The target is the transcription antitermination protein NusB from Rhodospirillales.

Target sequence: MNSSNSDNKKIVGVDRSSARLSAVQALYEIDMTGVSADPVLLEFLKDRWKFHSELTKDDQENCPHIATPNYNLLTKIIRGVSAKQNEIDQIIRPSLSDEWTIERLEVILRAILRAGTFELITFAKVPAKVIINEYVNVARAFFDDNKPSLVNGVLDKISRVVRNAEMKNLSD

Starting minibinder: MLEKIIEDFKEGYKEAKKSKNPKEAFRKLLDKIAEVLKKIEDPEERKELRLFFFAVFWAMVLHLRKRR

All structures and outcomes here are computed predictions, not measurements.

The first mutant is p.Lys17Asn + p.Ala34His + p.Val56Ala. In the starting binder, Lys17 pairs with target Asp59, Ala34 touches target Met32, and Val56 touches target Leu55. The mutant is predicted to bind less strongly than this parent, which stays. No reliable pose emerges, so the lost charge pair and crowding by histidine are only possible causes.

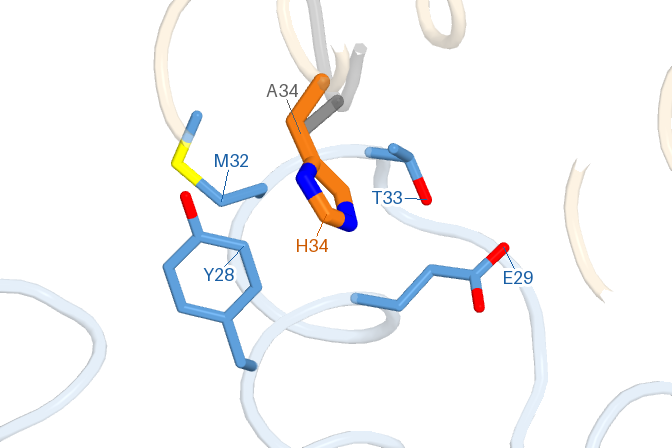
The p.Ala34His swap, old side chain gray and new orange, with target Tyr28, Glu29, Met32 and Thr33 in blue. These views use one predicted model apiece and draw its polar contacts as dashes; a bond that most other predictions lack is treated as absent in the text.

In p.Lys23Leu + p.Lys66Ser, the outgoing Lys23 lies along target residues 140 to 144 and pairs with Asp144 there, while Lys66 only grazes the target. This mutant is a stronger predicted binder and becomes the parent. Leu23 keeps only target Phe142, and binder Lys47 gains a salt bridge to target Asp47. These contacts do not clearly explain the gain.

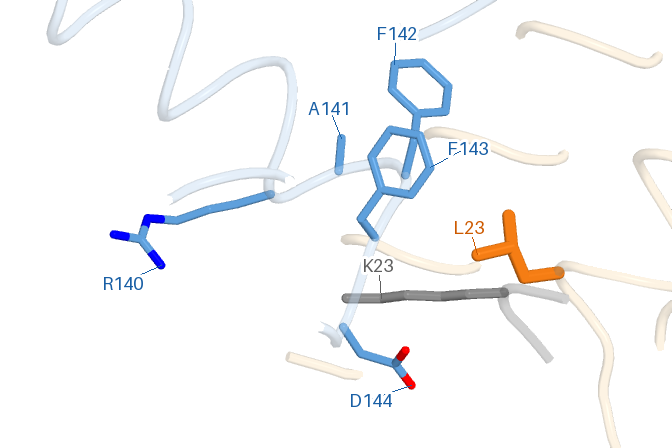
The p.Lys23Leu swap beside target Arg140, Phe142 and Asp144.

Next, p.Leu23Gln + p.Leu30Tyr replaces leucines resting on target Phe142 and Tyr28, respectively. Predicted binding drops. Gln23 hydrogen-bonds to the target's Arg140 backbone and Tyr30 to its Gln25, but binder Lys47 loses its salt bridge. The new bonds may not repay the cost of taking polar groups out of water.

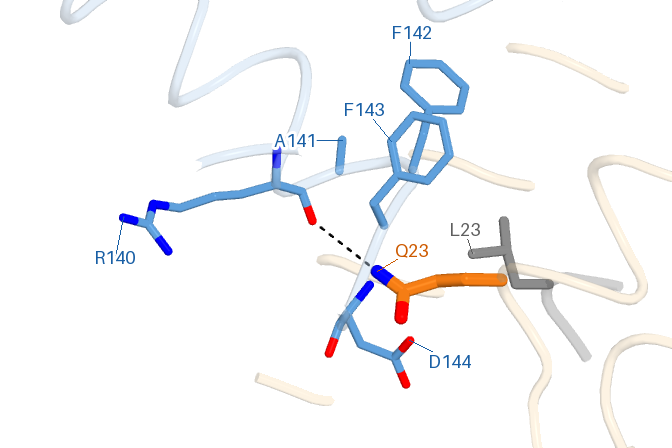
The p.Leu23Gln swap with target Arg140, Phe142 and Asp144.

Mutant p.Glu48Ile + p.Arg50Lys + p.Ala55Gly + p.Leu62Arg alters the binder's third helix. Glu48 pairs with target Lys50, and Arg50 with target Glu29 and Glu43; Ala55 touches target Phe51 and His52, and Leu62 target Pro64 and Ile66. With these swaps in, computed affinity falls sharply. The binder has no dependable placement; disrupted salt bridges and a helix-loosening glycine could both contribute.

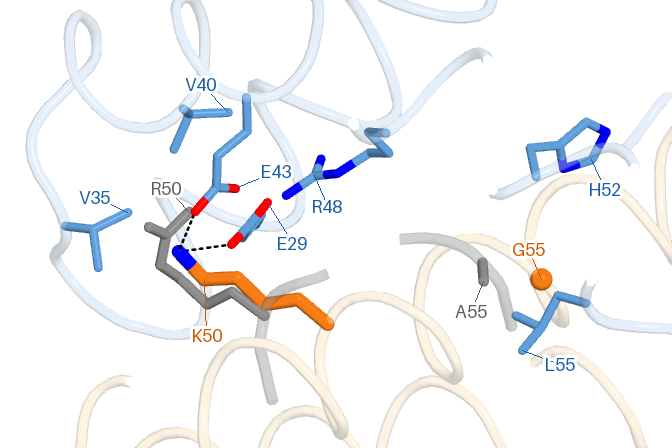
Swaps p.Arg50Lys + p.Ala55Gly near target Glu29, Glu43, Arg48 and His52.

In p.Lys47Val + p.Arg50Ser + p.Leu51Tyr, the outgoing basic residues pair with target Asp47, Glu29 and Glu43, and Leu51 nestles against target Arg48, Phe51 and their neighbors. The modelled complex is greatly destabilized. No trustworthy pose remains, plausibly because this acidic patch loses its positive partners.

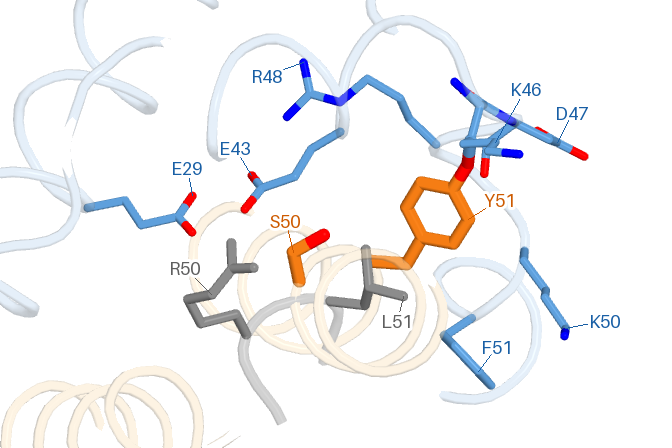
Swaps p.Arg50Ser + p.Leu51Tyr near target Glu29, Glu43, Asp47 and Arg48.

Consider p.Phe53Leu + p.Trp58Leu, where Phe53 lies against target Tyr28 and Glu29, and Trp58 against target Leu21, Ser22, Trp49 and Ile66. The pair worsens predicted binding. Leu53 keeps its partners, while Leu58 holds target Trp49 and Ile66 but no longer reaches Leu21 or Ser22. Leucine's shape may suit one or both sites poorly.

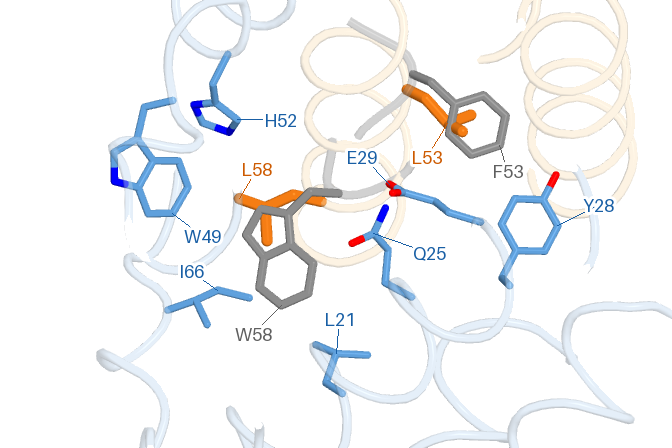
Swaps p.Phe53Leu + p.Trp58Leu among target Leu21, Tyr28, Trp49 and Ile66.

Mutant p.Leu23Lys + p.Leu51Asn + p.Trp58Ile changes the leucine on target Phe142, the leucine beside target Glu43 and Arg48, and the same tryptophan. It is predicted to bind more strongly and becomes the parent. Lys23 recovers its salt bridge to target Asp144, Asn51 hydrogen-bonds to target Glu43 and Arg48, and Ile58 touches target Leu21 and Ile66. A small amide may suit those charged neighbors better than leucine, though no swap is isolated.

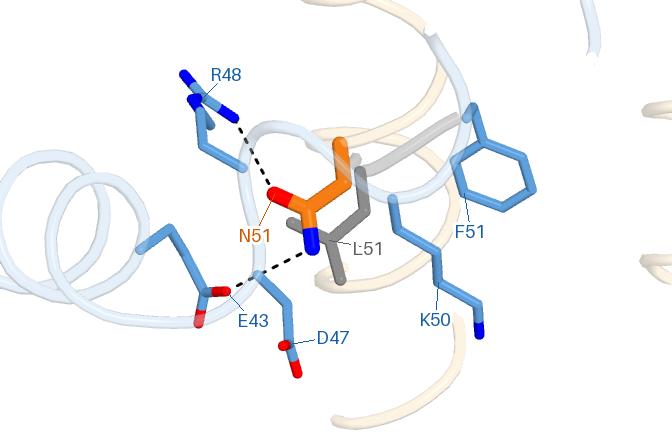
The p.Leu51Asn swap with target Glu43, Arg48 and Phe51.

In p.Leu30Ile + p.Leu37Val + p.Ala55Ser + p.Arg68Gln, Leu30 starts on target Tyr28, Leu37 on target Glu29 and Thr33, and Ala55 on target Phe51; Arg68 has no lasting partner. The mutant is a stronger binder in the model and is carried forward. Ile30 and Val37 keep target Tyr28 and Thr33, and Ser55 adds hydrogen bonds to the target backbone at Arg48 and His52. That compact hydroxyl may supply part of the gain.

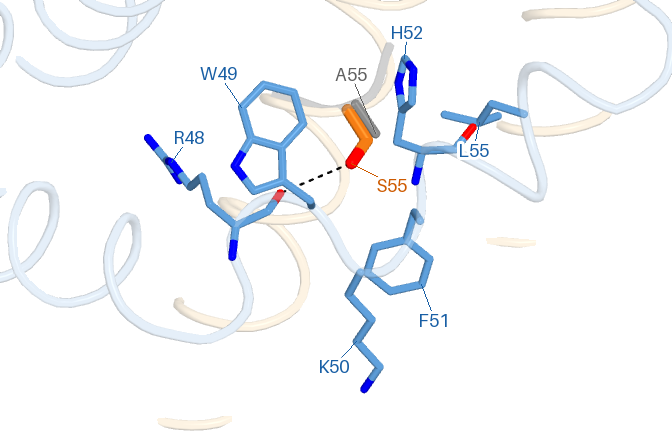
The p.Ala55Ser swap beside target Arg48, Phe51 and His52.

Mutant p.Arg46Gln + p.Phe54Ile replaces an arginine with no steady target contact and a ring lying among target Ser22, Gln25, Phe44, Arg48 and Trp49. Predicted binding drops steeply. Gln46 remains unengaged, and Ile54 loses target Ser22 and Trp49. A poor fit of the β-branched isoleucine is plausible, although an effect of the lost charge cannot be excluded.

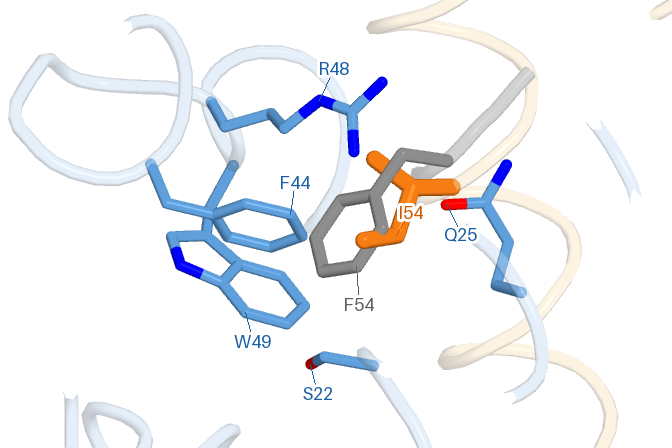
The p.Phe54Ile swap among target Ser22, Gln25, Phe44, Arg48 and Trp49.

In p.Arg46Asn + p.Phe52Glu, the same arginine goes along with Phe52, which rests on target Phe51 and Leu55. With this pair in, expected affinity falls. Glu52 hydrogen-bonds to target Ser53 and the nearby backbone, but salt bridges to target Lys50 and Glu43 disappear elsewhere. A carboxylate is probably costly against this hydrophobic patch.

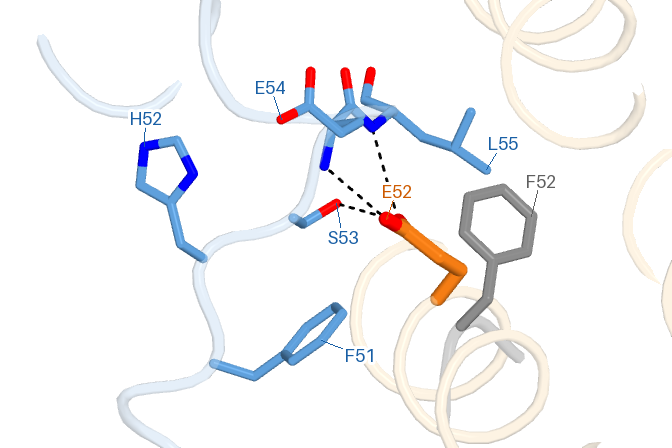
The p.Phe52Glu swap with target Phe51, Ser53 and Leu55.

Next is p.Ala25Asp + p.Val37Leu + p.Asn51Gln + p.Ser66Lys. Ala25 and Ser66 have little or no target contact, Val37 touches target Thr33, and Asn51 hydrogen-bonds to target Arg48. The modelled complex is strongly destabilized. Leu37 adds target Glu29, while Gln51 bonds to target Glu43 instead of Arg48, and binder Arg50 loses its salt bridge to that glutamate. The longer amide may upset this polar network.

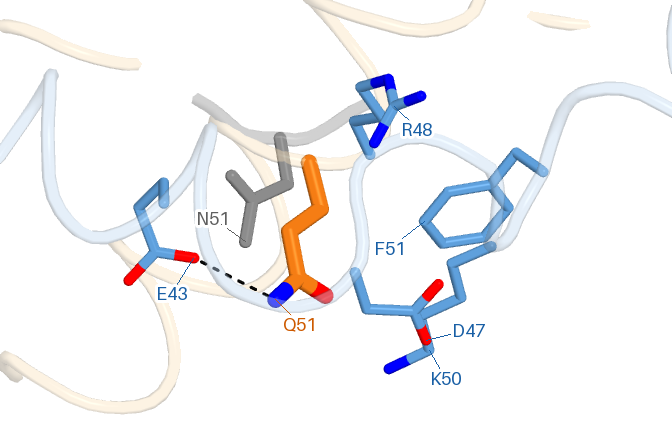
The p.Asn51Gln swap with target Glu43, Arg48 and Phe51.

Take p.Arg27Asn + p.Lys38Arg + p.Val61Pro + p.Ser66Asp. Arg27 pairs with target Glu106 and bonds to the target's Phe142 backbone, Lys38 touches target Met32 and Thr33, Val61 meets target Leu21, Ala141 and Phe142, and Ser66 is peripheral. The set greatly worsens predicted binding and leaves no credible pose. Proline likely distorts the third helix, and asparagine cannot replace arginine's charge or reach.

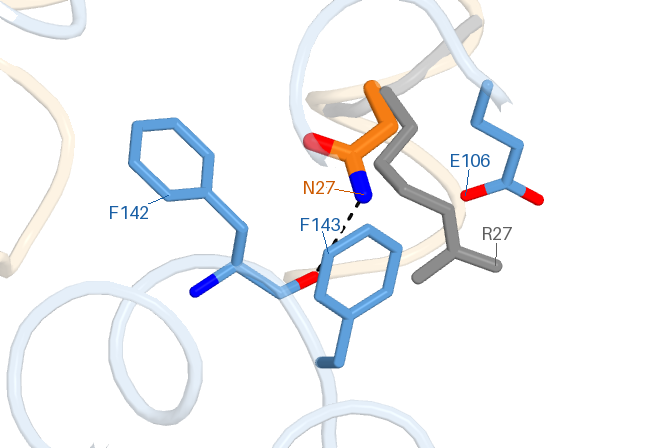
The p.Arg27Asn swap near target Glu106, Phe142 and Phe143.

Mutant p.Asp31Asn + p.Phe54Ala alters a hydrogen-bond partner of target Tyr28 and removes the ring beside target Phe44 and Trp49. It is computed to bind more strongly and becomes the parent. Asn31 keeps the bond, Ala54 still touches target Gln25, Arg48 and Trp49, and binder Lys14 and Phe57 gain target Asp58 and Val24, respectively. The ring thus appears dispensable; helix-friendly alanine may let the binder settle where isoleucine does not.

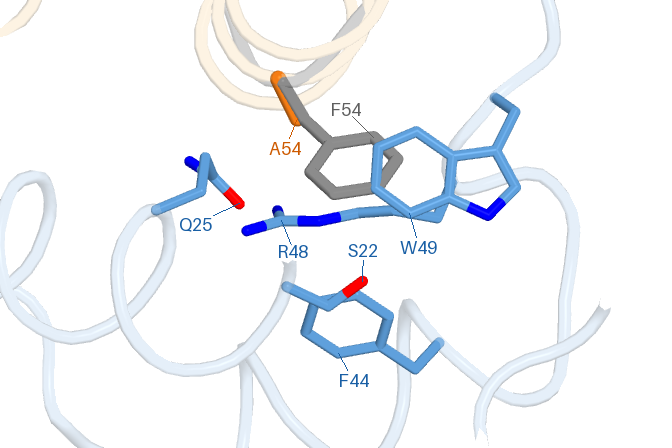
The p.Phe54Ala swap among target Gln25, Phe44, Arg48 and Trp49.

In p.Lys10Met + p.Asn31Tyr, the old residues form a salt bridge to target Glu54 and a hydrogen bond to target Tyr28. This mutant is a stronger predicted binder and takes over as parent. Met10 still touches target Glu54, while Tyr31 has a backbone hydrogen bond with target Tyr28 and leans on target Met32, as binder Glu35 and Lys38 now do. Covering that methionine may help.

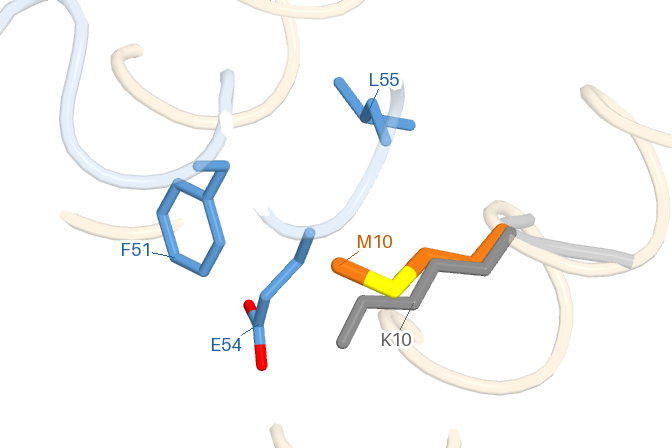
The p.Lys10Met swap beside target Phe51, Glu54 and Leu55.

Mutant p.Met10Lys + p.Ile40Leu changes the methionine on target Glu54 and a loop residue without a steady target partner. Predicted binding stays level, and the parent is kept. Lys10 regains its salt bridge while binder Lys14 loses its own. The neutral reversal suggests that Tyr31 matters more than Met10 in the preceding gain.

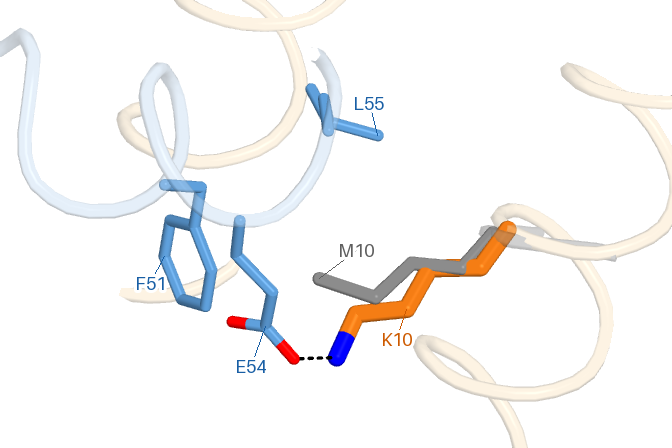
The p.Met10Lys swap beside target Phe51, Glu54 and Leu55.

In p.Lys14Tyr + p.Glu35Leu + p.Arg50Ile + p.Asn51Asp, Lys14 initially pairs with target Asp58, Glu35 touches target Met32, Arg50 bridges target Glu29 and Glu43, and Asn51 bonds to target Arg48. With these swaps in, computed affinity falls. Tyr14 bonds to the target backbone and Asp51 pairs with target Arg48, but Ile50 cannot form salt bridges and Asp51 sits near target Glu43. Uncompensated negative charge probably outweighs the gains.

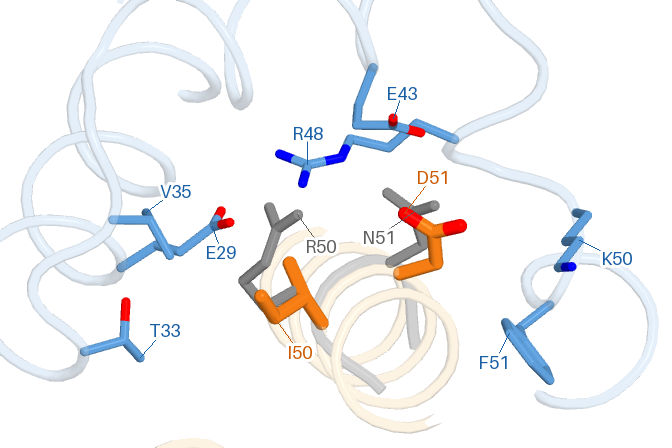
Swaps p.Arg50Ile + p.Asn51Asp with target Glu29, Glu43 and Arg48.

Mutant p.Lys23Met + p.Glu35Pro + p.Arg50Met + p.Ala54Ile replaces the charge partners of target Asp144, Glu29 and Glu43, the glutamate on target Met32, and the alanine against target Gln25 and Arg48. The modelled complex is severely destabilized, with no reliable arrangement. Lost salt bridges, proline in the second helix and isoleucine again at position 54 are all suspects.

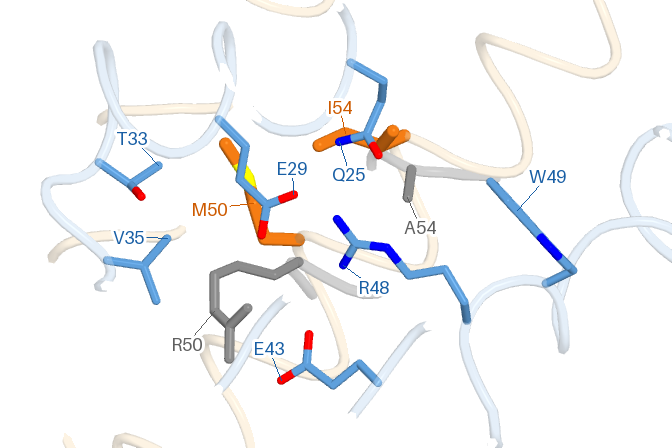
Swaps p.Arg50Met + p.Ala54Ile laid onto the parent's pose, near target Gln25, Glu29, Glu43 and Arg48.

Consider p.Met10Trp + p.Asn21His + p.Ala34Phe, where Met10 touches target Glu54, Asn21 brushes target Asp144, and Ala34 sits on target Met32. The combination makes predicted binding much worse. Trp10 shifts to target Leu55 and Phe34 spreads over target Tyr28, Glu29, Met32 and Thr33, while binder Ile6, Tyr13 and Lys14 lose contacts. The added bulk may displace the first helix.

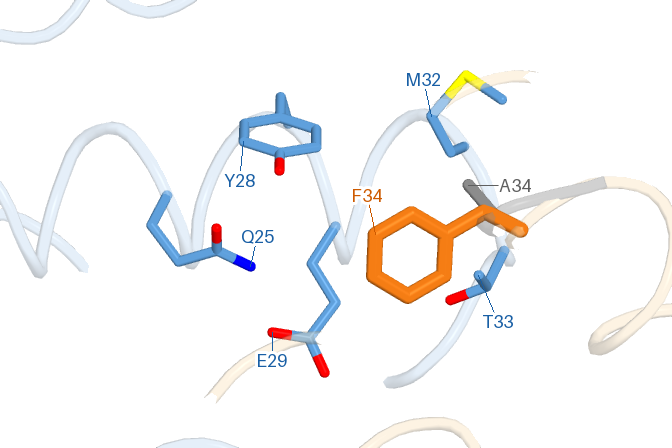
The p.Ala34Phe swap against target Tyr28, Glu29, Met32 and Thr33.

In p.Glu48Leu + p.His63Trp, the outgoing Glu48 pairs with target Lys50 and touches target Phe51, while His63 skims target Asp59. The mutant is predicted to bind about as strongly as the parent, which stays. Leu48 touches the same partners and Trp63 remains marginal, so nonpolar contact may offset the lost salt bridge.

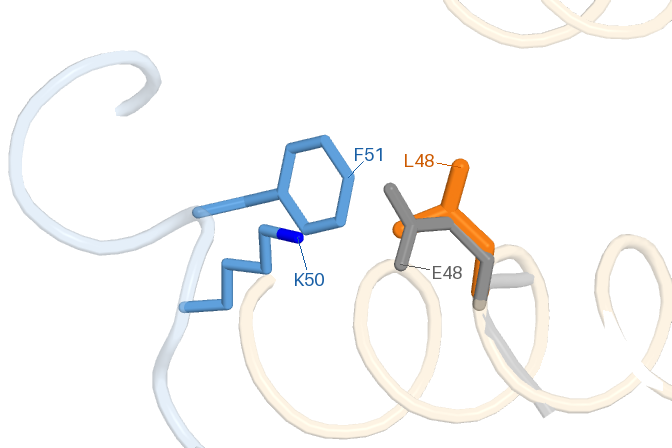
The p.Glu48Leu swap with target Lys50 and Phe51.

The best design is the parent established by p.Lys10Met + p.Asn31Tyr, predicted to bind far better than the start and with a confidently modelled interface. It differs from the start by Met10, Ile30, Tyr31, Val37, Asn51, Ala54, Ser55, Ile58, Ser66 and Gln68.

Final sequence: MLEKIIEDFMEGYKEAKKSKNPKEAFRKLIYKIAEVVKKIEDPEERKELRNFFASVFIAMVLHLRSRQ

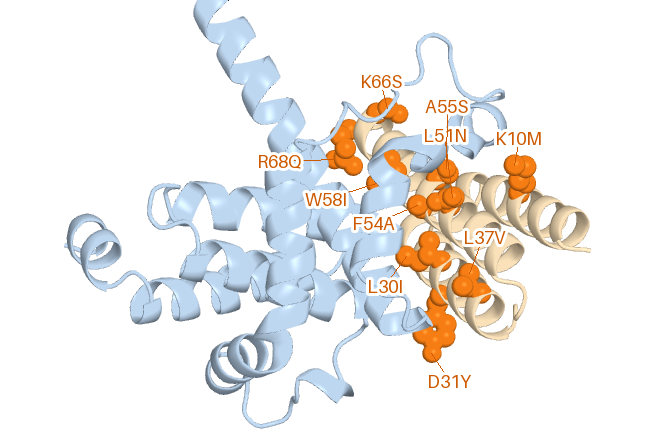
The final complex, target pale blue and binder pale orange, with side chains that differ from the start as orange spheres.

Against NusB, the predictions favor a hydrophobic face supported by well-placed charges. Binder Phe57, Ile58, Met60 and Val61 together cover target Leu21, Ile66 and Phe142, while Phe52 and Val56 cover target Leu55. Arginine is favored at binder position 50, facing target Glu29 and Glu43: every mutant replacing it fares worse, though always alongside other swaps. Binder Arg27 and Lys23 pair with target Glu106 and Asp144, although leucine also serves at 23.

The predictions also favor small residues where the third helix passes target Arg48: asparagine at binder position 51, alanine at 54 and serine at 55. Beside target Met32, they favor tyrosine at binder position 31 with alanine at 34. As far as combined swaps can show, the things to avoid in the binder are helical prolines, isoleucine at 54, glutamine or tyrosine at 51, acidic residues at 51 or 52, and large aromatics at 10 and 34 together.